Our target is a phosphohistidine phosphatase from Cocleimonas, and this is the target chain: MKTIYLARHAKSSWNSNAETDFDRPLSSRGEADAKRVGEEMLNRGWLPQKAISSPAIRAKQTSKILCSELNYPIESIQWNSEIYSAYTVTLLHVLTNIDETIDSVMLLGHNPAMEDLLVHLCGFAETHQYKQSNGKLFTTANVVKINADVSWKNLMMHHADLTAMLRPKELDS
The binder is a 64-residue minibinder, and this is the parent sequence we start from: QSYPGDPGSPEYQAMLAEEMASLAPEMEANGETPEEVQAKRYILSGTDDMSEEELEAMREFLAR

The two are predicted to dock like this:
Amino acid sequence: MKTIYLARHAKSSWNSNAETDFDRPLSSRGEADAKRVGEEMLNRGWLPQKAISSPAIRAKQTSKILCSELNYPIESIQWNSEIYSAYTVTLLHVLTNIDETIDSVMLLGHNPAMEDLLVHLCGFAETHQYKQSNGKLFTTANVVKINADVSWKNLMMHHADLTAMLRPKELDS
Amino acid sequence: QSYPGDPGSPEYQAMLAEEMASLAPEMEANGETPEEVQAKRYILSGTDDMSEEELEAMREFLAR
């Protein structure tokens, strides 16, 4: 059984000194949301054996905050630039290339490809049940837990089970 | 490298072709490349929880 934690980076800032989109950092709200999500991942025992992330600054900051809360060594995070502007199939390639001795991974990236990957793995009907009242499925700082009963190499065409969705907004209630 | 997630596999290429086909309406309507359509999709996806102030800041950033 493989476990996948799909994570979208937290809310970014448009009022920074960043010169490019790649360098745009998290907002203060994004930083706070990421910390709360990481704390809740720890409380739930959502502990990935491997973390793979986009190196874009907002994603790097999110990954570092989450991993710090999970006691996952920051130096062990695998940065993969292909995630930054990925198609869905790009993200599937990243997952299918994981060493088979790894049983759980966190993949942190950007929409639309992260949401498209979630729908591809779990299917429309299953993911539709998790839509928020505003119609949004996979918003910033969301983390979803997925289980797949296949090898990484065979993940692409196999159904995976969506087991839970973690959202910072829902932690306030 | 004969597994479905390999870029050389027929499964990978079929999925890529489906994703590219989903972009075709915008490509045809606007005369855009797949890369331009994808870049727009990424920016638009980022607006899902923005205030009006944040939208204005985004517009100013993109205009630079």
Every structure and every outcome here comes from computation, not measurement, so real binding could turn out differently.

The first candidate carries two mutations, both on the binder's helix 2: A to Q at position 39 and Y to E at position 42. In the parent sequence, A39 has no steady contact with the target. Y42 packs on S85, H110, N111 and P112 of the target, and its side chain hydrogen-bonds to the backbone of A86. Together, A to Q at 39 and Y to E at 42 probably improve binding, so this candidate becomes the parent sequence. In the model, Q39 hydrogen-bonds to S85, while E42 forms a salt bridge with R58 and hydrogen bonds with H9 and H110. A likely reason is that an acid suits a patch with a nearby arginine, though E42 also sits close to the like-charged D21. The two mutations came together, so we can't divide the credit.

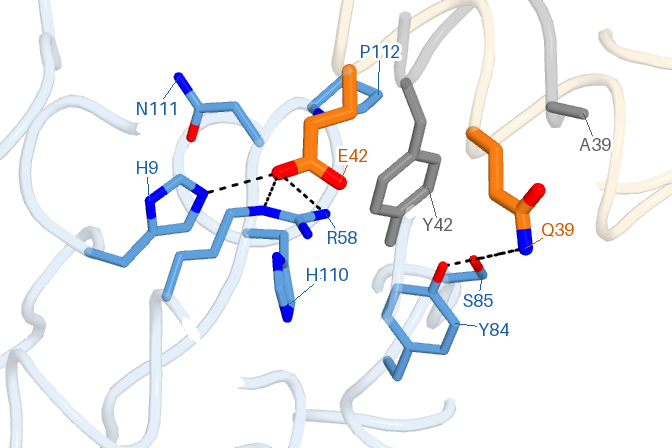
Close-up of Y42E and A39Q, with the old side chains in gray, the new ones in orange and target residues H9, R58, Y84, S85, H110, N111 and P112 in blue. Each close-up shows one of several predicted models, with close polar atoms joined by dashes; the text follows the consensus of the predictions, so the two can differ.

Next, D to A at position 48, in the loop after helix 2. D48 packs on the target's K136 and forms a salt bridge with it. After D to A at 48, the binder is predicted to show a loss in affinity relative to the running best, and the parent sequence stays. A48 only grazes K136, and the modelled pose shifts, with Y3 at the far end of the binder losing its contacts with T96 and N97. The simplest inference is that alanine has no charge to offer a lysine.

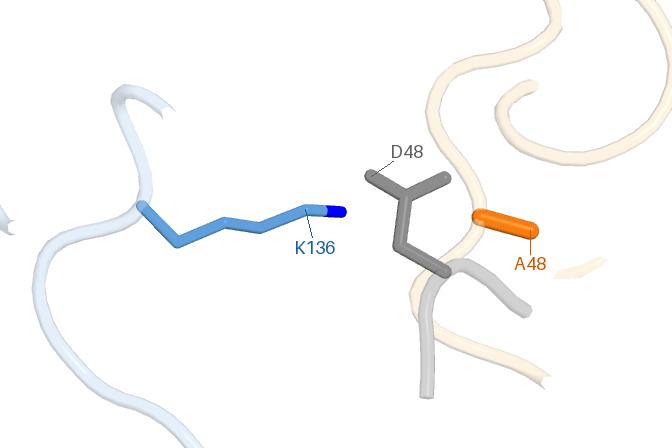
Close-up of D48A, with target residue K136.

Now helix 3: E to R at position 54. In the parent sequence, E54 makes a salt bridge with K11 of the target. The annotation for this binder would read: E to R at 54 makes it bind the target much worse, as predicted. The parent sequence is unchanged. The model doesn't settle on a trustworthy pose, so there are no new contacts to read. Still, arginine puts a positive charge where the parent sequence had a negative one facing a lysine, and repulsion is a reasonable suspect.

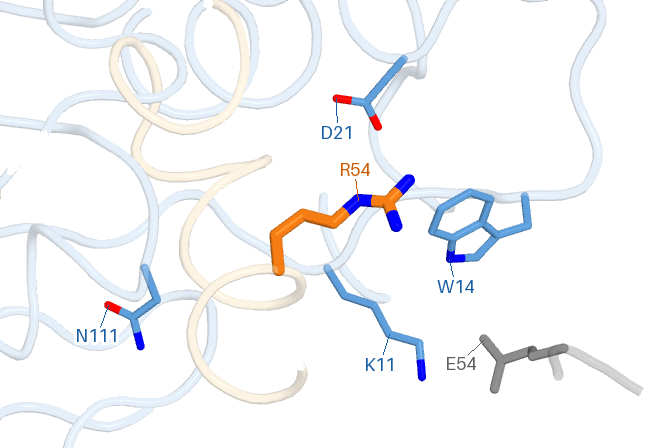
Close-up of E54R, the variant laid onto the earlier design's pose, with target residues K11, W14, D21 and N111.

The next candidate has two mutations on helix 3: E to Q at position 54 and L to I at position 62. E54 holds the salt bridge with K11, and L62 packs on W14 of the target. For E to Q at 54 with L to I at 62, the entry against the target is a predicted regression from the running best, so we keep the parent sequence. Q54 loses K11 and just brushes W14, while I62 has no steady contact at all. Glutamine is about the size of glutamate but carries no charge, which may explain part of the loss. The isoleucine could explain part too, and this candidate can't separate them.

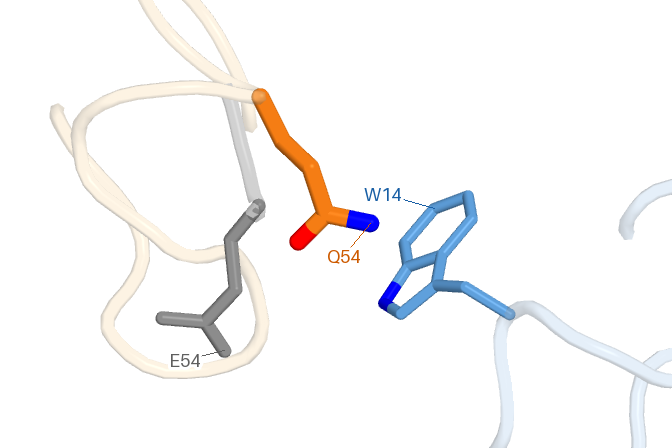
Close-up of E54Q, the old binder laid onto the new pose, with target residue W14.

Back on helix 2, we have Q to M at position 38. Q38 packs on the target's S85 and Y87, and its side chain hydrogen-bonds to the backbone of A86. The sequence containing Q to M at 38 is predicted to bind the target more tightly, and it becomes the parent sequence. M38 packs on Y87 and gives up the hydrogen bond to A86. Nearby, Q39 trades S85 for a hydrogen bond with D21. My inference is that a greasy, flexible side chain suits the aromatic face of Y87 well enough to outweigh the lost hydrogen bond.

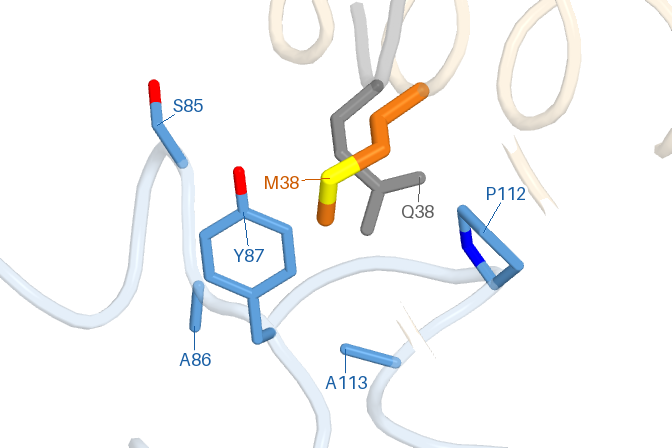
Close-up of Q38M, with target residues S85, A86, Y87, P112 and A113.

Staying near the start of helix 2, the mutation is E to P at position 35. E35 makes only slight contact with S85 of the target. E to P at 35 probably impairs binding, and by a large margin, so the parent sequence stays. The model has no trustworthy pose to show us, so contacts can't explain the result. What we do know is that proline lacks the backbone N–H that helices use for hydrogen bonding, so the helix itself may be disturbed.

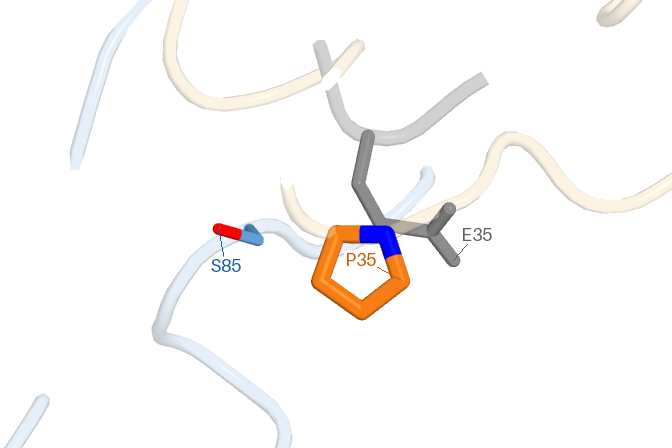
Close-up of E35P, with target residue S85.

On helix 3, take E to A at position 60. E60 has no steady contact with the target. After E to A at 60, the binder is expected to show rough parity in affinity with the running best, and we carry the parent sequence forward unchanged. A60 touches nothing on the target either. The plain reading is that this side chain plays little part in the interface.

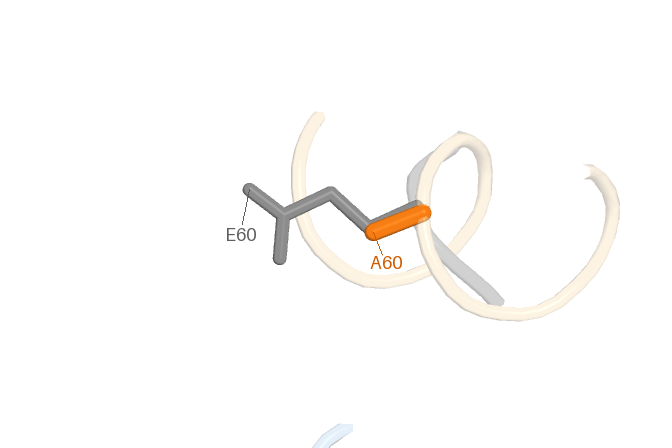
Close-up of E60A, where no target residue is close enough to be drawn.

On helix 1, the mutation is L to F at position 23. L23 lies lightly against the target's Y87. As an annotation for the binder: L to F at 23 makes it bind the target no differently, or nearly so, by prediction. The parent sequence stays. F23 does pack on Y87, and M38 picks up contacts with S85 and P112. Those extra contacts don't translate into a predicted gain, and the model doesn't tell us why.

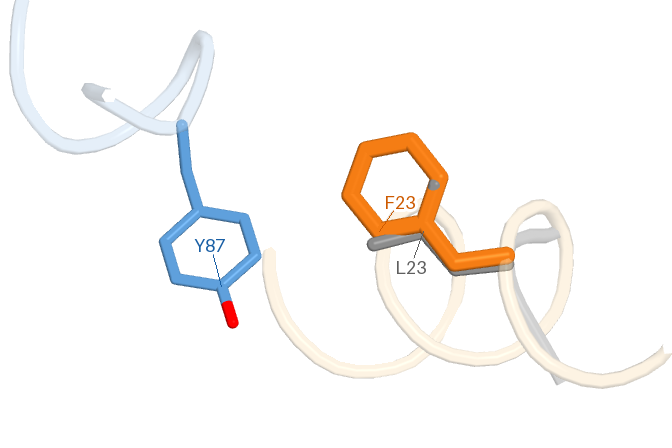
Close-up of L23F, with target residue Y87.

We return to position 54 on helix 3, this time E to K. E54 has its salt bridge with the target's K11. For E to K at 54, the entry against the target is a large predicted regression from the running best, and the parent sequence holds. K54 scarcely meets K11, and the neighboring D49 loses its backbone hydrogen bond to that same lysine. Two positive charges facing each other is the likely problem.

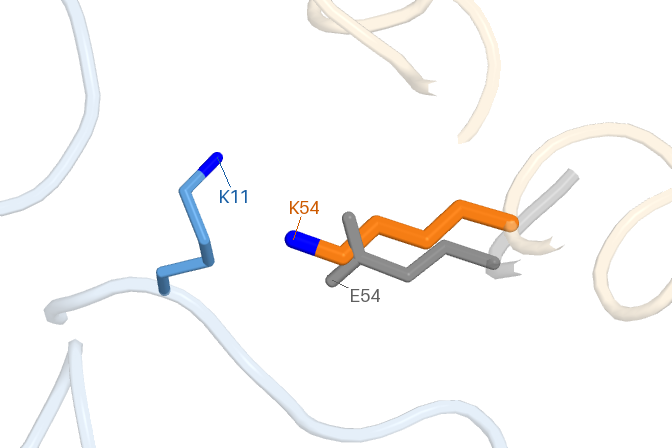
Close-up of E54K, with target residue K11.

Near the end of helix 2, we have G to D at position 46. G46 just grazes R8 of the target. The sequence containing G to D at 46 is predicted to bind the target more tightly, and it takes over as the parent sequence. D46 forms a salt bridge with R8, and E42 swings its own salt bridge from R58 to R8. An acid beside an arginine is a natural match, and that's probably what helps here.

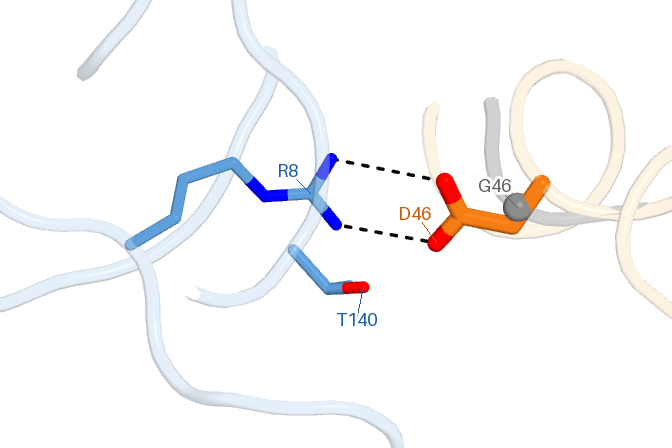
Close-up of G46D, with target residues R8 and T140.

Position 23 on helix 1 comes up with L to V. L23 packs on the target's Y87. L to V at 23 probably makes little or no difference to binding, so the parent sequence stays. V23 still packs on Y87. Leucine, phenylalanine and valine are all hydrophobic, and that shared character may be all Y87 asks for here.

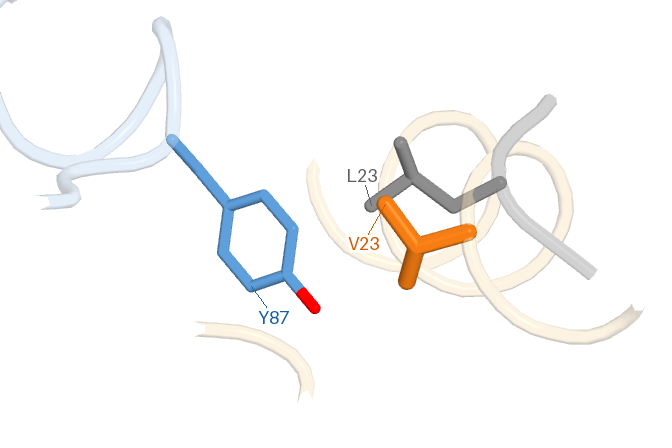
Close-up of L23V, with target residue Y87.

The next candidate pairs Y to L at position 12, on helix 1, with F to I at position 61, on helix 3. Y12 packs on the target's V89. F61 packs on W14, A18, T20, D21 and R24. After Y to L at 12 and F to I at 61, the binder is predicted to show a large loss in affinity relative to the running best, and we stay with the parent sequence. L12 keeps V89 and adds L92, but I61 is left with a glancing touch on W14. The contacts point toward losing the broad aromatic ring at 61, though the pair was never split.

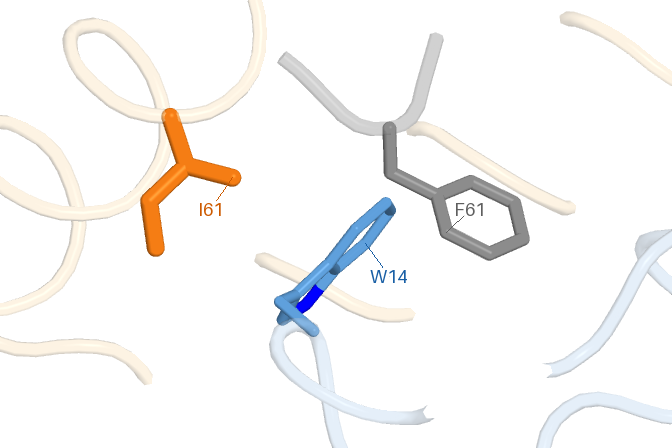
Close-up of F61I, the old binder laid onto the new pose, with target residue W14.

At the start of helix 2, the mutation is P to L at position 34. P34 packs on Y87 of the target. The annotation here: P to L at 34 makes the binder bind the target worse, by prediction. The parent sequence stays. L34 also packs on Y87, while L23 loses that residue and E42 no longer packs on R8. Since the direct contact survives, it can't explain the drop; proline's stiffness may help hold this end of the helix in place.

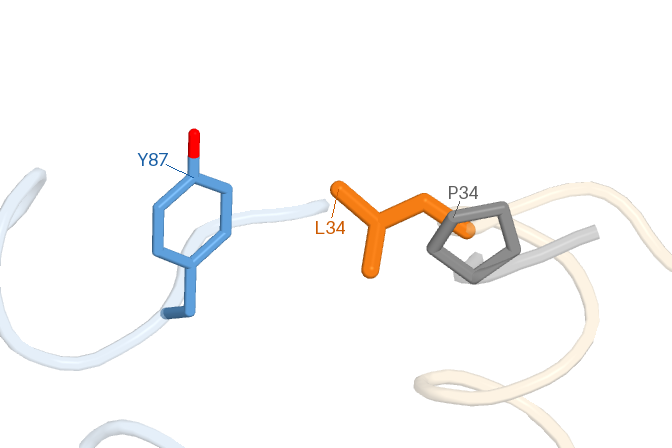
Close-up of P34L, with target residue Y87.

Two mutations follow: E to D at position 42, on helix 2, and M to Q at position 50, in the loop before helix 3. E42 has a salt bridge with the target's R8, and its side chain hydrogen-bonds to the backbone of N111. M50 packs on W14. For E to D at 42 with M to Q at 50, the entry is a predicted regression from the running best, so the parent sequence is kept. D42 bridges to both R8 and R58, yet D46 loses its own salt bridge with R8. Q50 barely reaches W14, perhaps because a polar side chain suits that aromatic surface less well. Either mutation could be responsible.

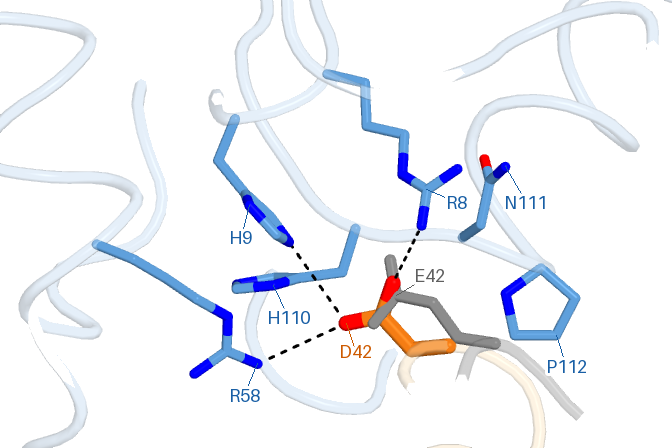
Close-up of E42D, with target residues R8, H9, R58, H110, N111 and P112.

Another pair: E to N at position 19, on helix 1, and M to K at position 50. E19 packs on the target's Y87 and T88, and its side chain hydrogen-bonds to T88 and to the backbone of T88 and V89. M50 packs on W14. The sequence containing E to N at 19 and M to K at 50 is predicted to bind the target much more loosely, and the parent sequence stays. N19 keeps the backbone hydrogen bonds but stops packing on T88, which fits a shorter side chain. K50 still packs on W14. The contacts don't say which mutation costs more.

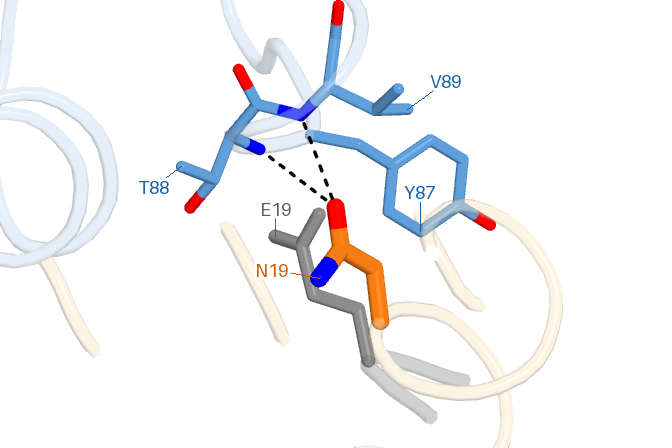
Close-up of E19N, with target residues Y87, T88 and V89.

Position 50 appears on its own now, M to W. M50 packs on W14 of the target. M to W at 50 probably impairs binding, and the parent sequence is unchanged. W50 finds no steady contact with the target. Tryptophan is bulkier and more rigid than methionine, so it may simply not fit the space.

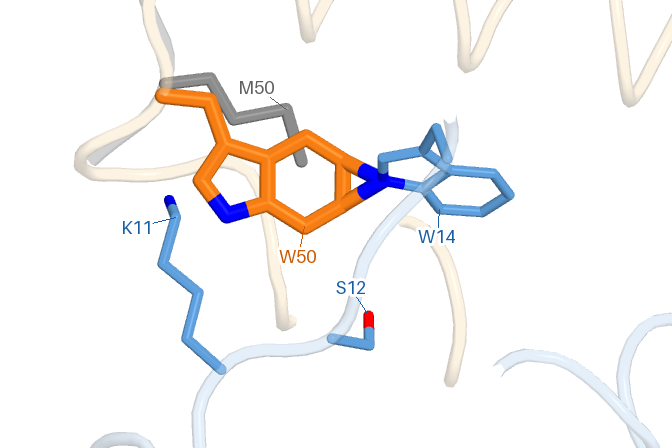
Close-up of M50W, with target residues K11, S12 and W14.

Next, D to S at position 6, in the N-terminal loop, together with L to A at position 62, on helix 3. D6 hardly meets the target's H93, while L62 packs on W14. After D to S at 6 and L to A at 62, the binder is predicted to show a large loss in affinity relative to the running best, so the parent sequence stays. S6 touches H93 as lightly as before, but A62 loses W14. A small alanine may fall short of that surface, though D6 hasn't been cleared.

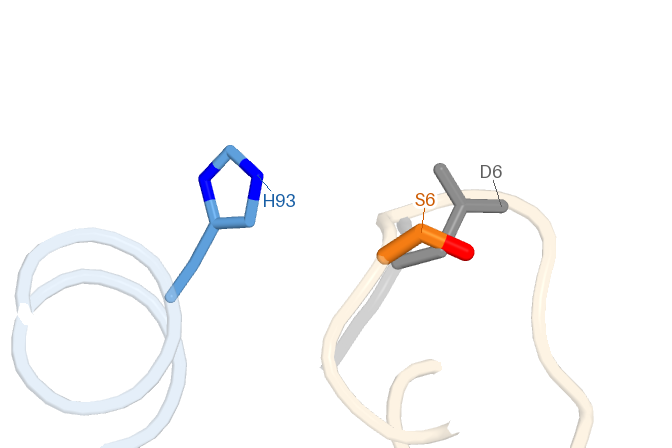
Close-up of D6S, with target residue H93.

On helix 2, we have Q to Y at position 39. Q39 packs on the target's D21 and hydrogen-bonds to it. The annotation: Q to Y at 39 makes the binder bind the target about the same, by prediction, and the parent sequence stays. Y39 keeps both the packing and the hydrogen bond, which plausibly explains the parity.

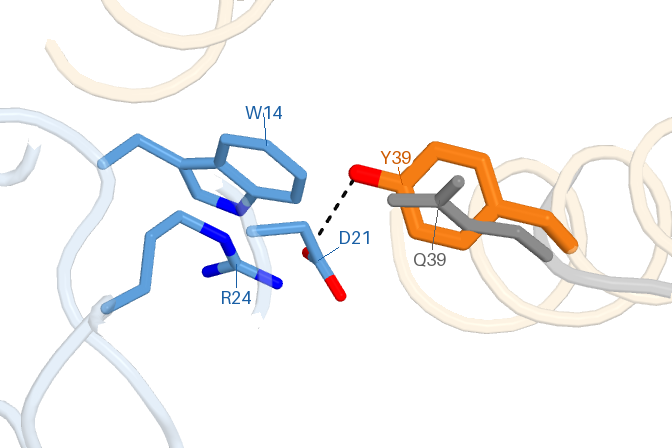
Close-up of Q39Y, with target residues W14, D21 and R24.

That was the last candidate. The best sequence carries Q39, E42, M38 and D46, and it is predicted to bind far better than the one we started with: QSYPGDPGSPEYQAMLAEEMASLAPEMEANGETPEEVMQKREILSDTDDMSEEELEAMREFLAR

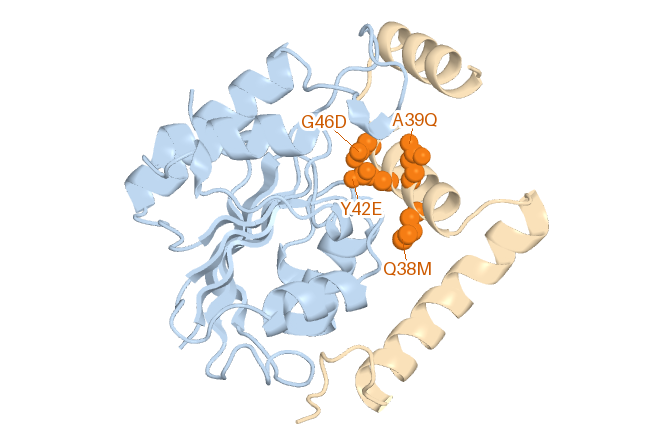
The whole final complex, with the target in pale blue, the binder in pale orange and the side chains that differ from the start as orange spheres.

So what does this target want from a binder? Above all, the predictions favor acids opposite its basic residues. Position 54 wants glutamate facing K11: both positively charged replacements fare far worse, and neutral glutamine also loses, though it came with a change at 62. Aspartate suits position 46, facing R8, and position 48, facing K136. Glutamate at 42 belongs to the winning set, but it arrived with Q39, and its swap to aspartate came with a change at 50, so its own share stays uncertain.

The second want is hydrophobic side chains against Y87 and W14. Methionine at 38 beats glutamine beside Y87, and position 23 accepts leucine, phenylalanine or valine. Against W14, methionine at 50 is the safest choice: tryptophan alone does worse, and glutamine and lysine both appear in losing pairs. Phenylalanine at 61 and leucine at 62 look worth keeping, with the caution that they were only ever changed alongside something else. The same caution covers Y12 and E19.

Then there's the binder's own shape. The predictions favor keeping proline at 34 and avoiding it at 35. Positions 39 and 60 look more forgiving, at least for the tyrosine and alanine tried there. What to avoid, then, is positive charge facing K11, loss of the acids near R8 and K136, and trimming the side chains that cover W14. Whether the final sequence truly binds is still a question for the bench.